# Nanobody edits against a DUF7344 protein

The target is a DUF7344 domain-containing protein from Haladaptatus halobius: MTLCKHTTHDIPVDALMKVLTDPCRRTVLSYLRTKDTDIAILDELAGYVQNNVEAIRSHYQAQIVLVHQHLPALADHRLIEYDTRHQTIRYRESTVGEAFLKVTAQGE

Starting nanobody, numbered sequentially along its chain: QVQLQESGGGLVQAGGSLRLSCTTSGLNPFDYSLSWFRQAPGEEREFVGAILRSGGSTDYADSVKGRFTISRDNAKNTFYLQMNSLKTEDTAVYYCAALNLNRLGSPNPYRYWGQGTQVTVSS

This is the structural model for those sequences.
Amino acid sequence: MTLCKHTTHDIPVDALMKVLTDPCRRTVLSYLRTKDTDIAILDELAGYVQNNVEAIRSHYQAQIVLVHQHLPALADHRLIEYDTRHQTIRYRESTVGEAFLKVTAQGE
Amino acid sequence: QVQLQESGGGLVQAGGSLRLSCTTSGLNPFDYSLSWFRQAPGEEREFVGAILRSGGSTDYADSVKGRFTISRDNAKNTFYLQMNSLKTEDTAVYYCAALNLNRLGSPNPYRYWGQGTQVTVSS
Repeated sequence: MTLCKHTTHDIPVDALMKVLTDPCRRTVLSYLRTKDTDIAILDELAGYVQNNVEAIRSHYQAQIVLVHQHLPALADHRLIEYDTRHQTIRYRESTVGEAFLKVTAQGE
Repeated sequence: QVQLQESGGGLVQAGGSLRLSCTTSGLNPFDYSLSWFRQAPGEEREFVGAILRSGGSTDYADSVKGRFTISRDNAKNTFYLQMNSLKTEDTAVYYCAALNLNRLGSPNPYRYWGQGTQVTVSS
């Protein structure tokens, strides 16, 4: 069994689970995780979220909730890096986050 | 300098109505979207609704659709949330928010929050 060689991202599991109960946040991470690159721009994320999250009714609403709410929450828990100057989003792989996303993807 | 100030919060009985106001200054209404969010105790802020830049269309969260109405009076630089048929689960601090989608990626501030106003719905 290979132990994690390093990580400074020591995220409490309970906090992580609470953050990831939101389907919009799971959808964002699933998208970023499956790309050929780990970087996306806001506009492509908003389009994906609009098409894949039932509660999001428009591209405009998607941008509003991503910028005000979901991207900051994901960045605060170090699940992504959000560069607000360039409006780019980078996935940050974590052992707990990957396990959670695999379980929820199986249920879909 | 952009400033947002909410008012109109208070205590109201379930089934009642309340109108919140958000006075804005320093905003060009063609540059900013205006929205309401709310935060119940122990919960994260959640989207309530927004008025689109054009002022003709609004989006609402499913939990408030049909009960809440967003409007604005540009002459007064004021943005409203009319809340009808209030439920105890509507109890929260309500925040006015502004977002300049044309300035994303700019070094200038592109998003703002008001201070919040408490709404308490008693049964």

Every structure and every effect on binding described here comes from computation, not experiment.

## L99Q/Y112H

This CDR3 pair is predicted to diminish binding sharply. Leu99 lies against target Ile64, Val67 and His68, while Tyr112 only grazes His68, and the mutant cannot be placed reliably. Polar glutamine probably suits that largely hydrophobic patch poorly, though either edit could be responsible.

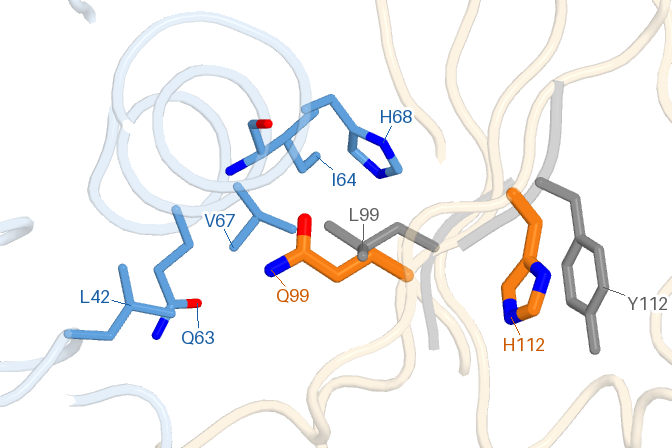
L99Q/Y112H near target Ile64, Val67 and His68, with old side chains gray, new ones orange and target residues blue. These views use one predicted model apiece and draw its polar contacts as dashes; the text counts only contacts that most of the models share.

## G105L

By the model, G105L is far less likely to bind. Gly105 in CDR3 makes a backbone-to-backbone hydrogen bond with target Thr84; with leucine, the binding position becomes uncertain. The loop may need glycine's compactness or backbone freedom.

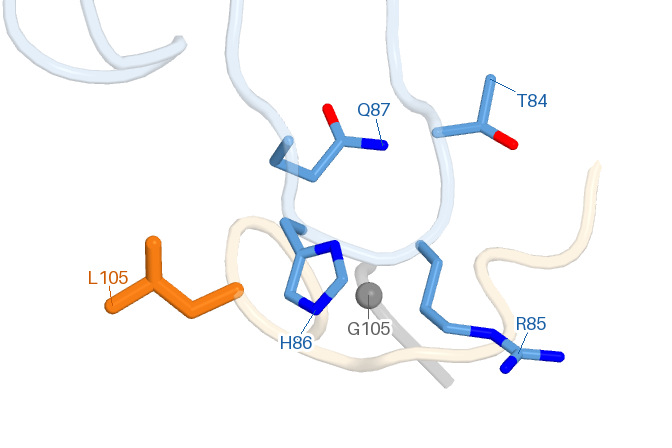
G105L overlaid on the earlier design's pose, near target Thr84, Arg85, His86 and Gln87.

## L52F/A98P

Predicted affinity is much lower for L52F/A98P. Leu52 in CDR2 rests on target Tyr60, and Ala98 in CDR3 just reaches target His68. No dependable complex emerges. Phenylalanine could crowd Tyr60, or proline could distort the base of CDR3.

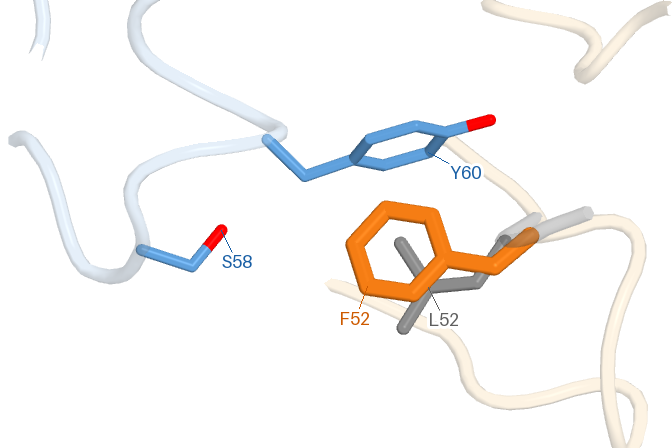
L52F overlaid on the earlier design's pose, beside target Ser58 and Tyr60.

## D59P

D59P is expected to hurt badly. Asp59 in CDR2 hydrogen-bonds to target Ser58, and the model finds no convincing arrangement for the mutant. Proline has no side-chain group to make that bond and may also disturb the binder's backbone.

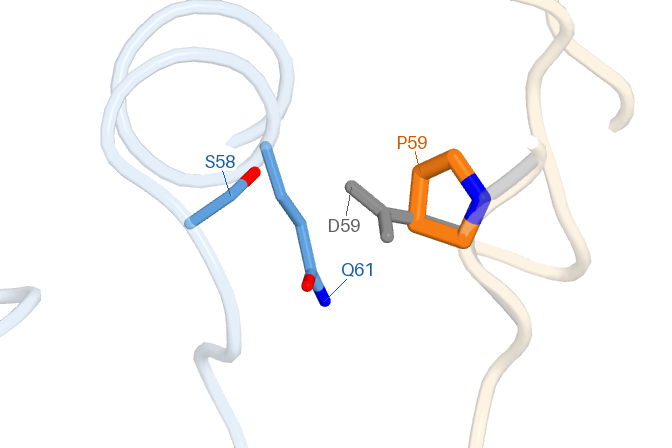
D59P overlaid on the earlier design's pose, beside target Ser58 and Gln61.

## L99Y

L99Y is far superior by the score and becomes the running best. Tyrosine keeps leucine's contacts with target Val67 and His68 but leaves Ile64. Its broad ring plausibly fits this part of the helix better.

Elsewhere, binder Ile51 gains a backbone hydrogen bond to target Tyr60, and binder Tyr110 and Arg111 reach target Tyr82 and Val67, respectively. Binder Leu101 loses touch with target Gln63.

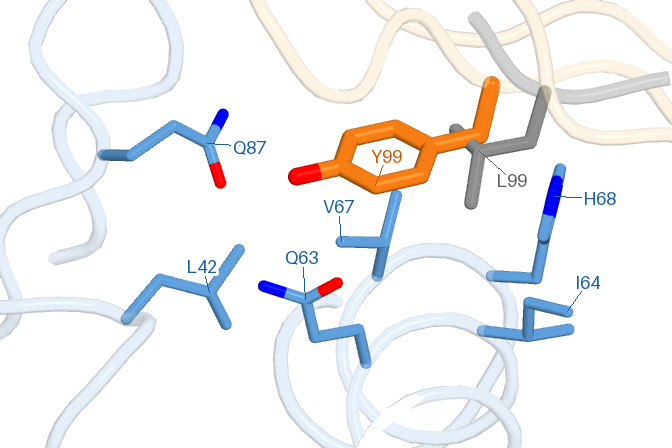
L99Y among target Leu42, Gln63, Ile64, Val67, His68 and Gln87.

## S33I/G105L

Added to the Tyr99 design, these edits make binding far less likely, by the model. In the running best, Ser33 in CDR1 touches target Tyr60, and Gly105 shares a backbone hydrogen bond with target Arg85. The mutant has no trustworthy placement. G105L alone was enough for this on the starting design, so little can be inferred about Ile33.

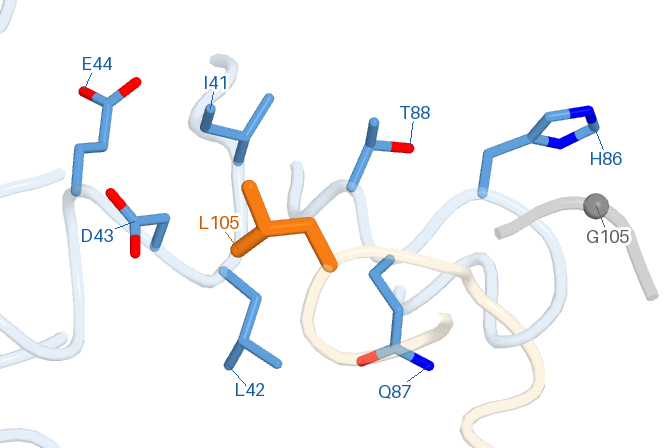
G105L overlaid on the earlier design's pose, with target residues including Leu42, His86, Gln87 and Thr88.

## P109R/R111G

P109R/R111G is predicted to boost binding, and both CDR3 edits are carried forward. Pro109 has no consistent partner, whereas Arg109 lies along target Pro72 and forms a salt bridge with target Asp76. Gly111 gives up arginine's contacts with target Val67 and Pro72 and only brushes His68.

Between them, binder Tyr110 leaves target Val67, Tyr82 and Thr84 for Pro72, hydrogen-bonding to Asp76 and, through backbone, to His68. The new charge pair is a plausible benefit, but glycine may also help the loop resettle.

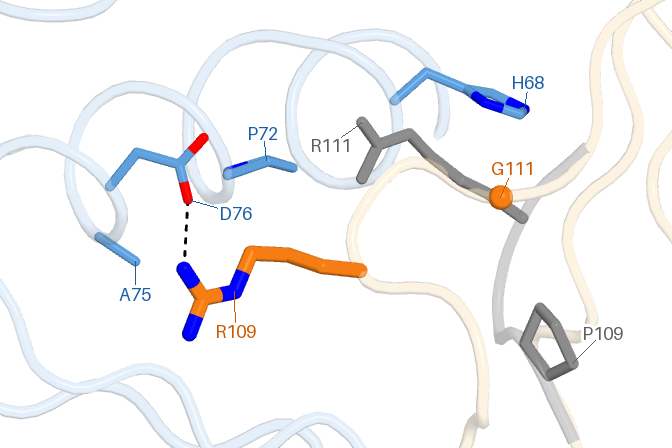
P109R/R111G near target His68, Pro72, Ala75 and Asp76, with the old binder overlaid on the new pose.

## Y99L

Returning to leucine lowers predicted affinity. Both residues cover target Val67 and His68, but in the running best Tyr99 also hydrogen-bonds to target Tyr82, which leucine's side chain cannot do. Binder Leu101 loses target Val67, while binder Leu104 gains target Gln87. The ring and its hydroxyl may both matter.

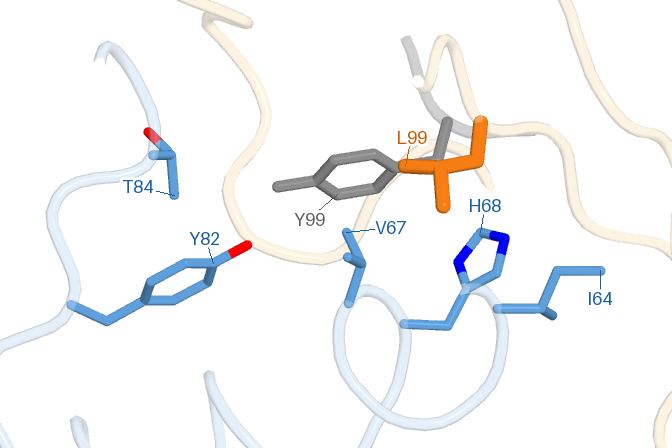
Y99L beside target Ile64, Val67, His68, Tyr82 and Thr84.

## A50W

The A50W mutant is greatly inferior by the score. Ala50 in CDR2 sits against target Tyr60, and with tryptophan the model cannot settle on a complex. There is probably too little room for so large a ring system.

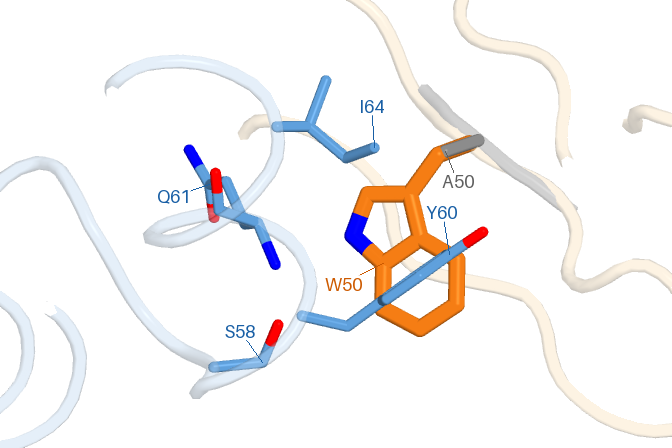
A50W overlaid on the earlier design's pose, near target Ser58, Tyr60, Gln61 and Ile64.

## I51L/Y110N

I51L/Y110N is expected to help, and it takes over as the running best. Leu51 in CDR2 preserves the backbone hydrogen bond to target Tyr60. Asn110 keeps the backbone bond to target His68 and the contact with Pro72, but drops tyrosine's interactions with Asp76.

Binder Leu104, Ser106 and Arg109 newly meet target Ile89, Thr84 and Ala75, respectively. A smaller residue at 110 may let CDR3 sit closer, although this mutant does not separate the two edits.

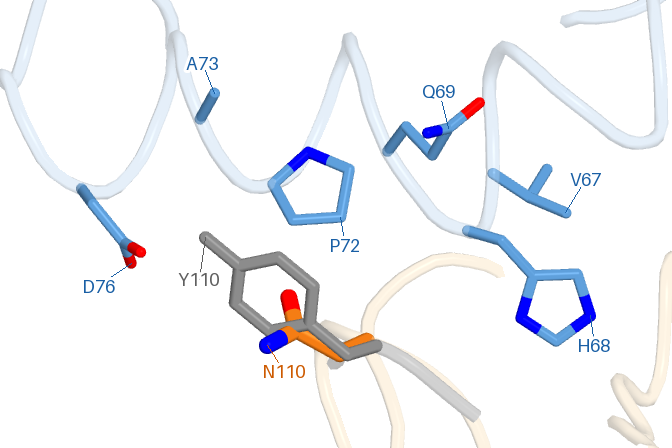
Y110N near target Val67, His68, Gln69, Pro72, Ala73 and Asp76.

## L104N/G105F

With L104N/G105F, predicted affinity is lower. Leu104 nestles against target Val67, Tyr82 and Ile89 and makes a backbone hydrogen bond to Gln87; Asn104 merely skims Arg85. Position 105 contributes little contact either way, with glycine near target Tyr82 and Thr84 and phenylalanine near Thr84 and Arg85.

Binder Ser106 also loses target Thr84, and binder Arg109 loses target Pro72 and Tyr82. Removing a hydrophobic anchor, replacing the glycine, or both may displace the loop.

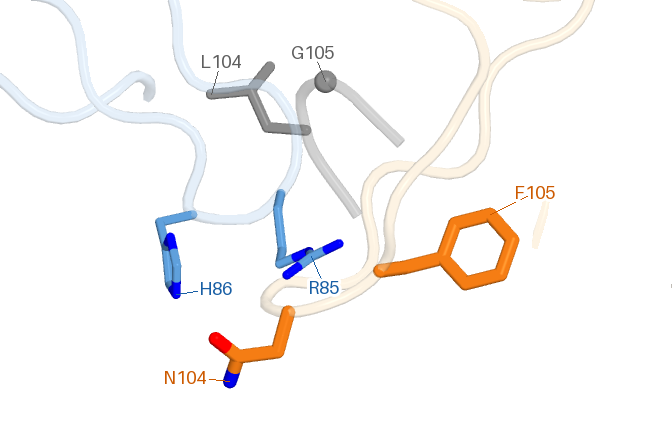
L104N/G105F near target Arg85 and His86, with the old binder overlaid on the new pose.

## L51I/Y99L

This double reversion is inferior by the score. Ile51 loses the backbone hydrogen bond to target Tyr60, while Leu99 still contacts target Val67 and His68. Binder Ala50 slips off Tyr60, and binder Leu104 loses target Tyr82 and its bond to Gln87, though binder Arg109 gains target Thr84. Isoleucine made the Tyr60 bond in earlier designs, so its loss need not stem from L51I.

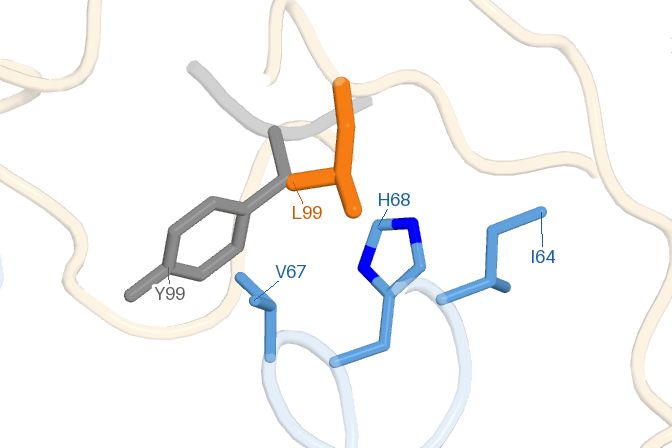
Y99L beside target Ile64, Val67 and His68.

## D59E/L104Y

D59E/L104Y is predicted to diminish binding. Glu59 retains the hydrogen bond to target Ser58. Tyr104, however, abandons leucine's hydrophobic site and backbone bond, and only brushes the target from Thr84 to Gln87.

Among other shifts, binder Tyr99 gains a hydrogen bond to target Tyr82, while binder Phe37 and Ala50 lose target Gln69 and Tyr60, respectively. The contacts point toward position 104, where tyrosine may be too bulky.

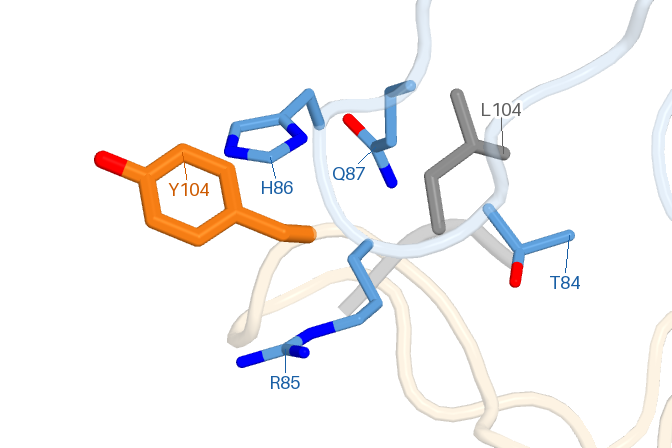
L104Y near target Thr84, Arg85, His86 and Gln87, with the old binder overlaid on the new pose.

## Y99L with Leu51 retained

On its own, Y99L makes the running best less likely to bind, by the model. Either side chain touches target Val67 and His68, and Tyr99 has no bond to target Tyr82 in this design, so the local contacts do not explain the drop.

Binder Ala50 and Leu51 lose their links to target Tyr60, and binder Leu101 leaves target Val67. Binder Ser33 and Arg109 pick up target Tyr60 and Thr84, respectively. The aromatic ring may help seat the surrounding loops.

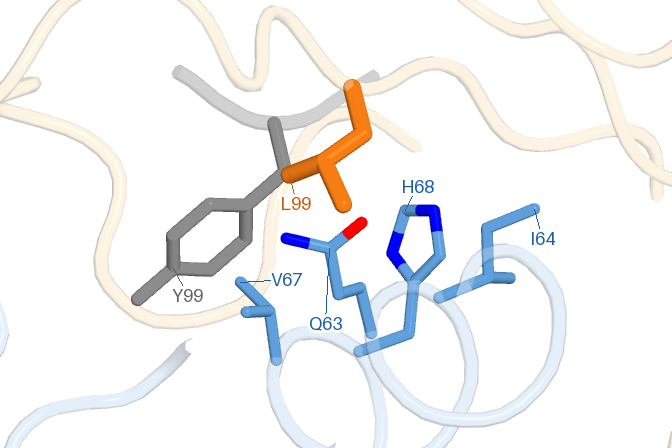
Y99L beside target Gln63, Ile64, Val67 and His68.

## L101R/R109I

These CDR3 edits are expected to hurt. Leu101 leans on target Gln63 and Val67, whereas Arg101 finds no lasting partner. Ile109 stays against target Pro72 and Tyr82 but loses Ala75 and the Asp76 salt bridge.

Binder Ser33 gains a hydrogen bond to target Tyr60, but binder Leu104 and Ser106 lose target Ile89 and Thr84, respectively. Either edit could be costly, since one puts charge at a largely nonpolar site and the other removes charge beside an acid.

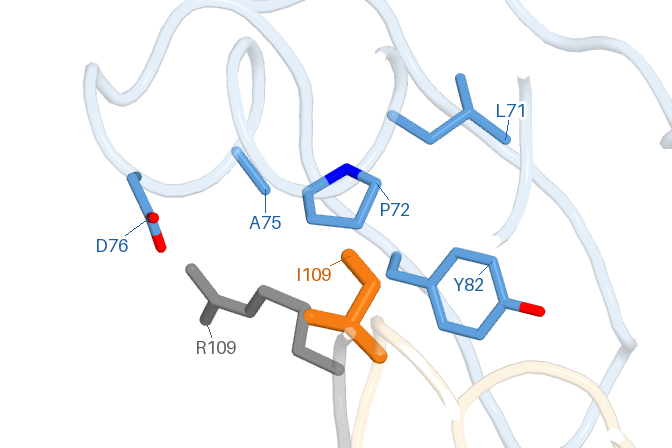
R109I near target Leu71, Pro72, Ala75, Asp76 and Tyr82.

## L52V/L104Y

Predicted affinity falls with L52V/L104Y. Val52 maintains contact with target Tyr60, but Tyr104 again leaves the Val67, Tyr82 and Ile89 site on the target, loses the Gln87 bond and scarcely reaches Arg85. Binder Phe37 and Ser106 lose target Gln69 and Thr84, respectively, and gains such as the bond from binder Tyr99 to target Tyr82 do not compensate. The repeated pattern implicates L104Y, though it is never tested alone.

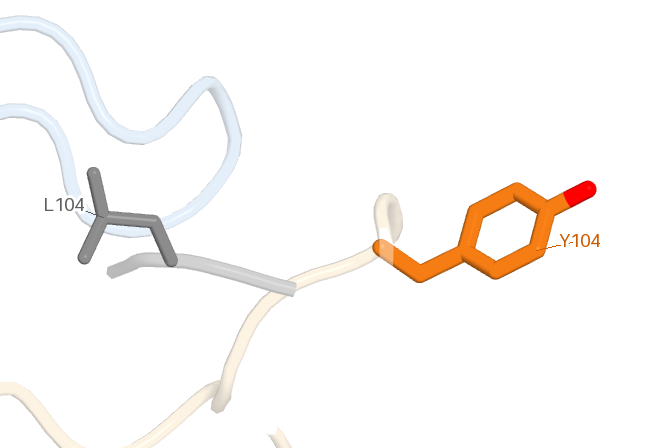
L104Y with the old binder overlaid on the new pose and no target residue close enough to draw.

## The best design and what the target favors

The best design carries I51L/L99Y/P109R/Y110N/R111G. It is far superior to the start by the score, and its interface is modelled with confidence.

Final sequence: QVQLQESGGGLVQAGGSLRLSCTTSGLNPFDYSLSWFRQAPGEEREFVGALLRSGGSTDYADSVKGRFTISRDNAKNTFYLQMNSLKTEDTAVYYCAAYNLNRLGSPNRNGYWGQGTQVTVSS

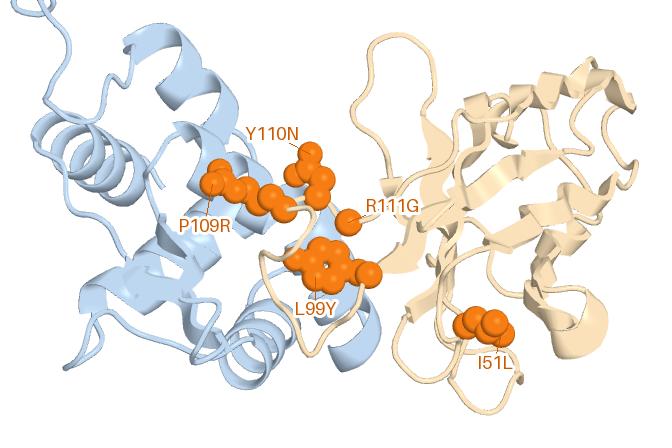
The whole final complex, with the target pale blue, the binder pale orange and side chains that differ from the start as orange spheres.

The predictions favor nonpolar cover for the target helix around Ile64, Val67 and His68. Binder Tyr99 is the best-supported choice, joined by Leu101 and the unedited framework residues Phe37, Phe47 and Trp113. Leucine at binder position 104 suits the site formed by target Val67, Tyr82 and Ile89. Arginine at 109 complements target Asp76, with the smaller Asn110 and Gly111 beside it, though these three arrived in paired edits.

Near target Tyr60, the model favors a small residue at binder position 50 and is compatible with leucines at 51 and 52. Binder position 59 appears to want a hydrogen-bonding side chain for target Ser58. Untested salt bridges join binder Glu44 and Asp62 to target Arg25 and Arg57, respectively.

The predictions argue most directly against tryptophan at binder position 50, proline at 59, leucine at 105 and a return to leucine at 99. Paired edits also caution against glutamine at 99, arginine at 101, asparagine or tyrosine at 104, and losing the charge at 109.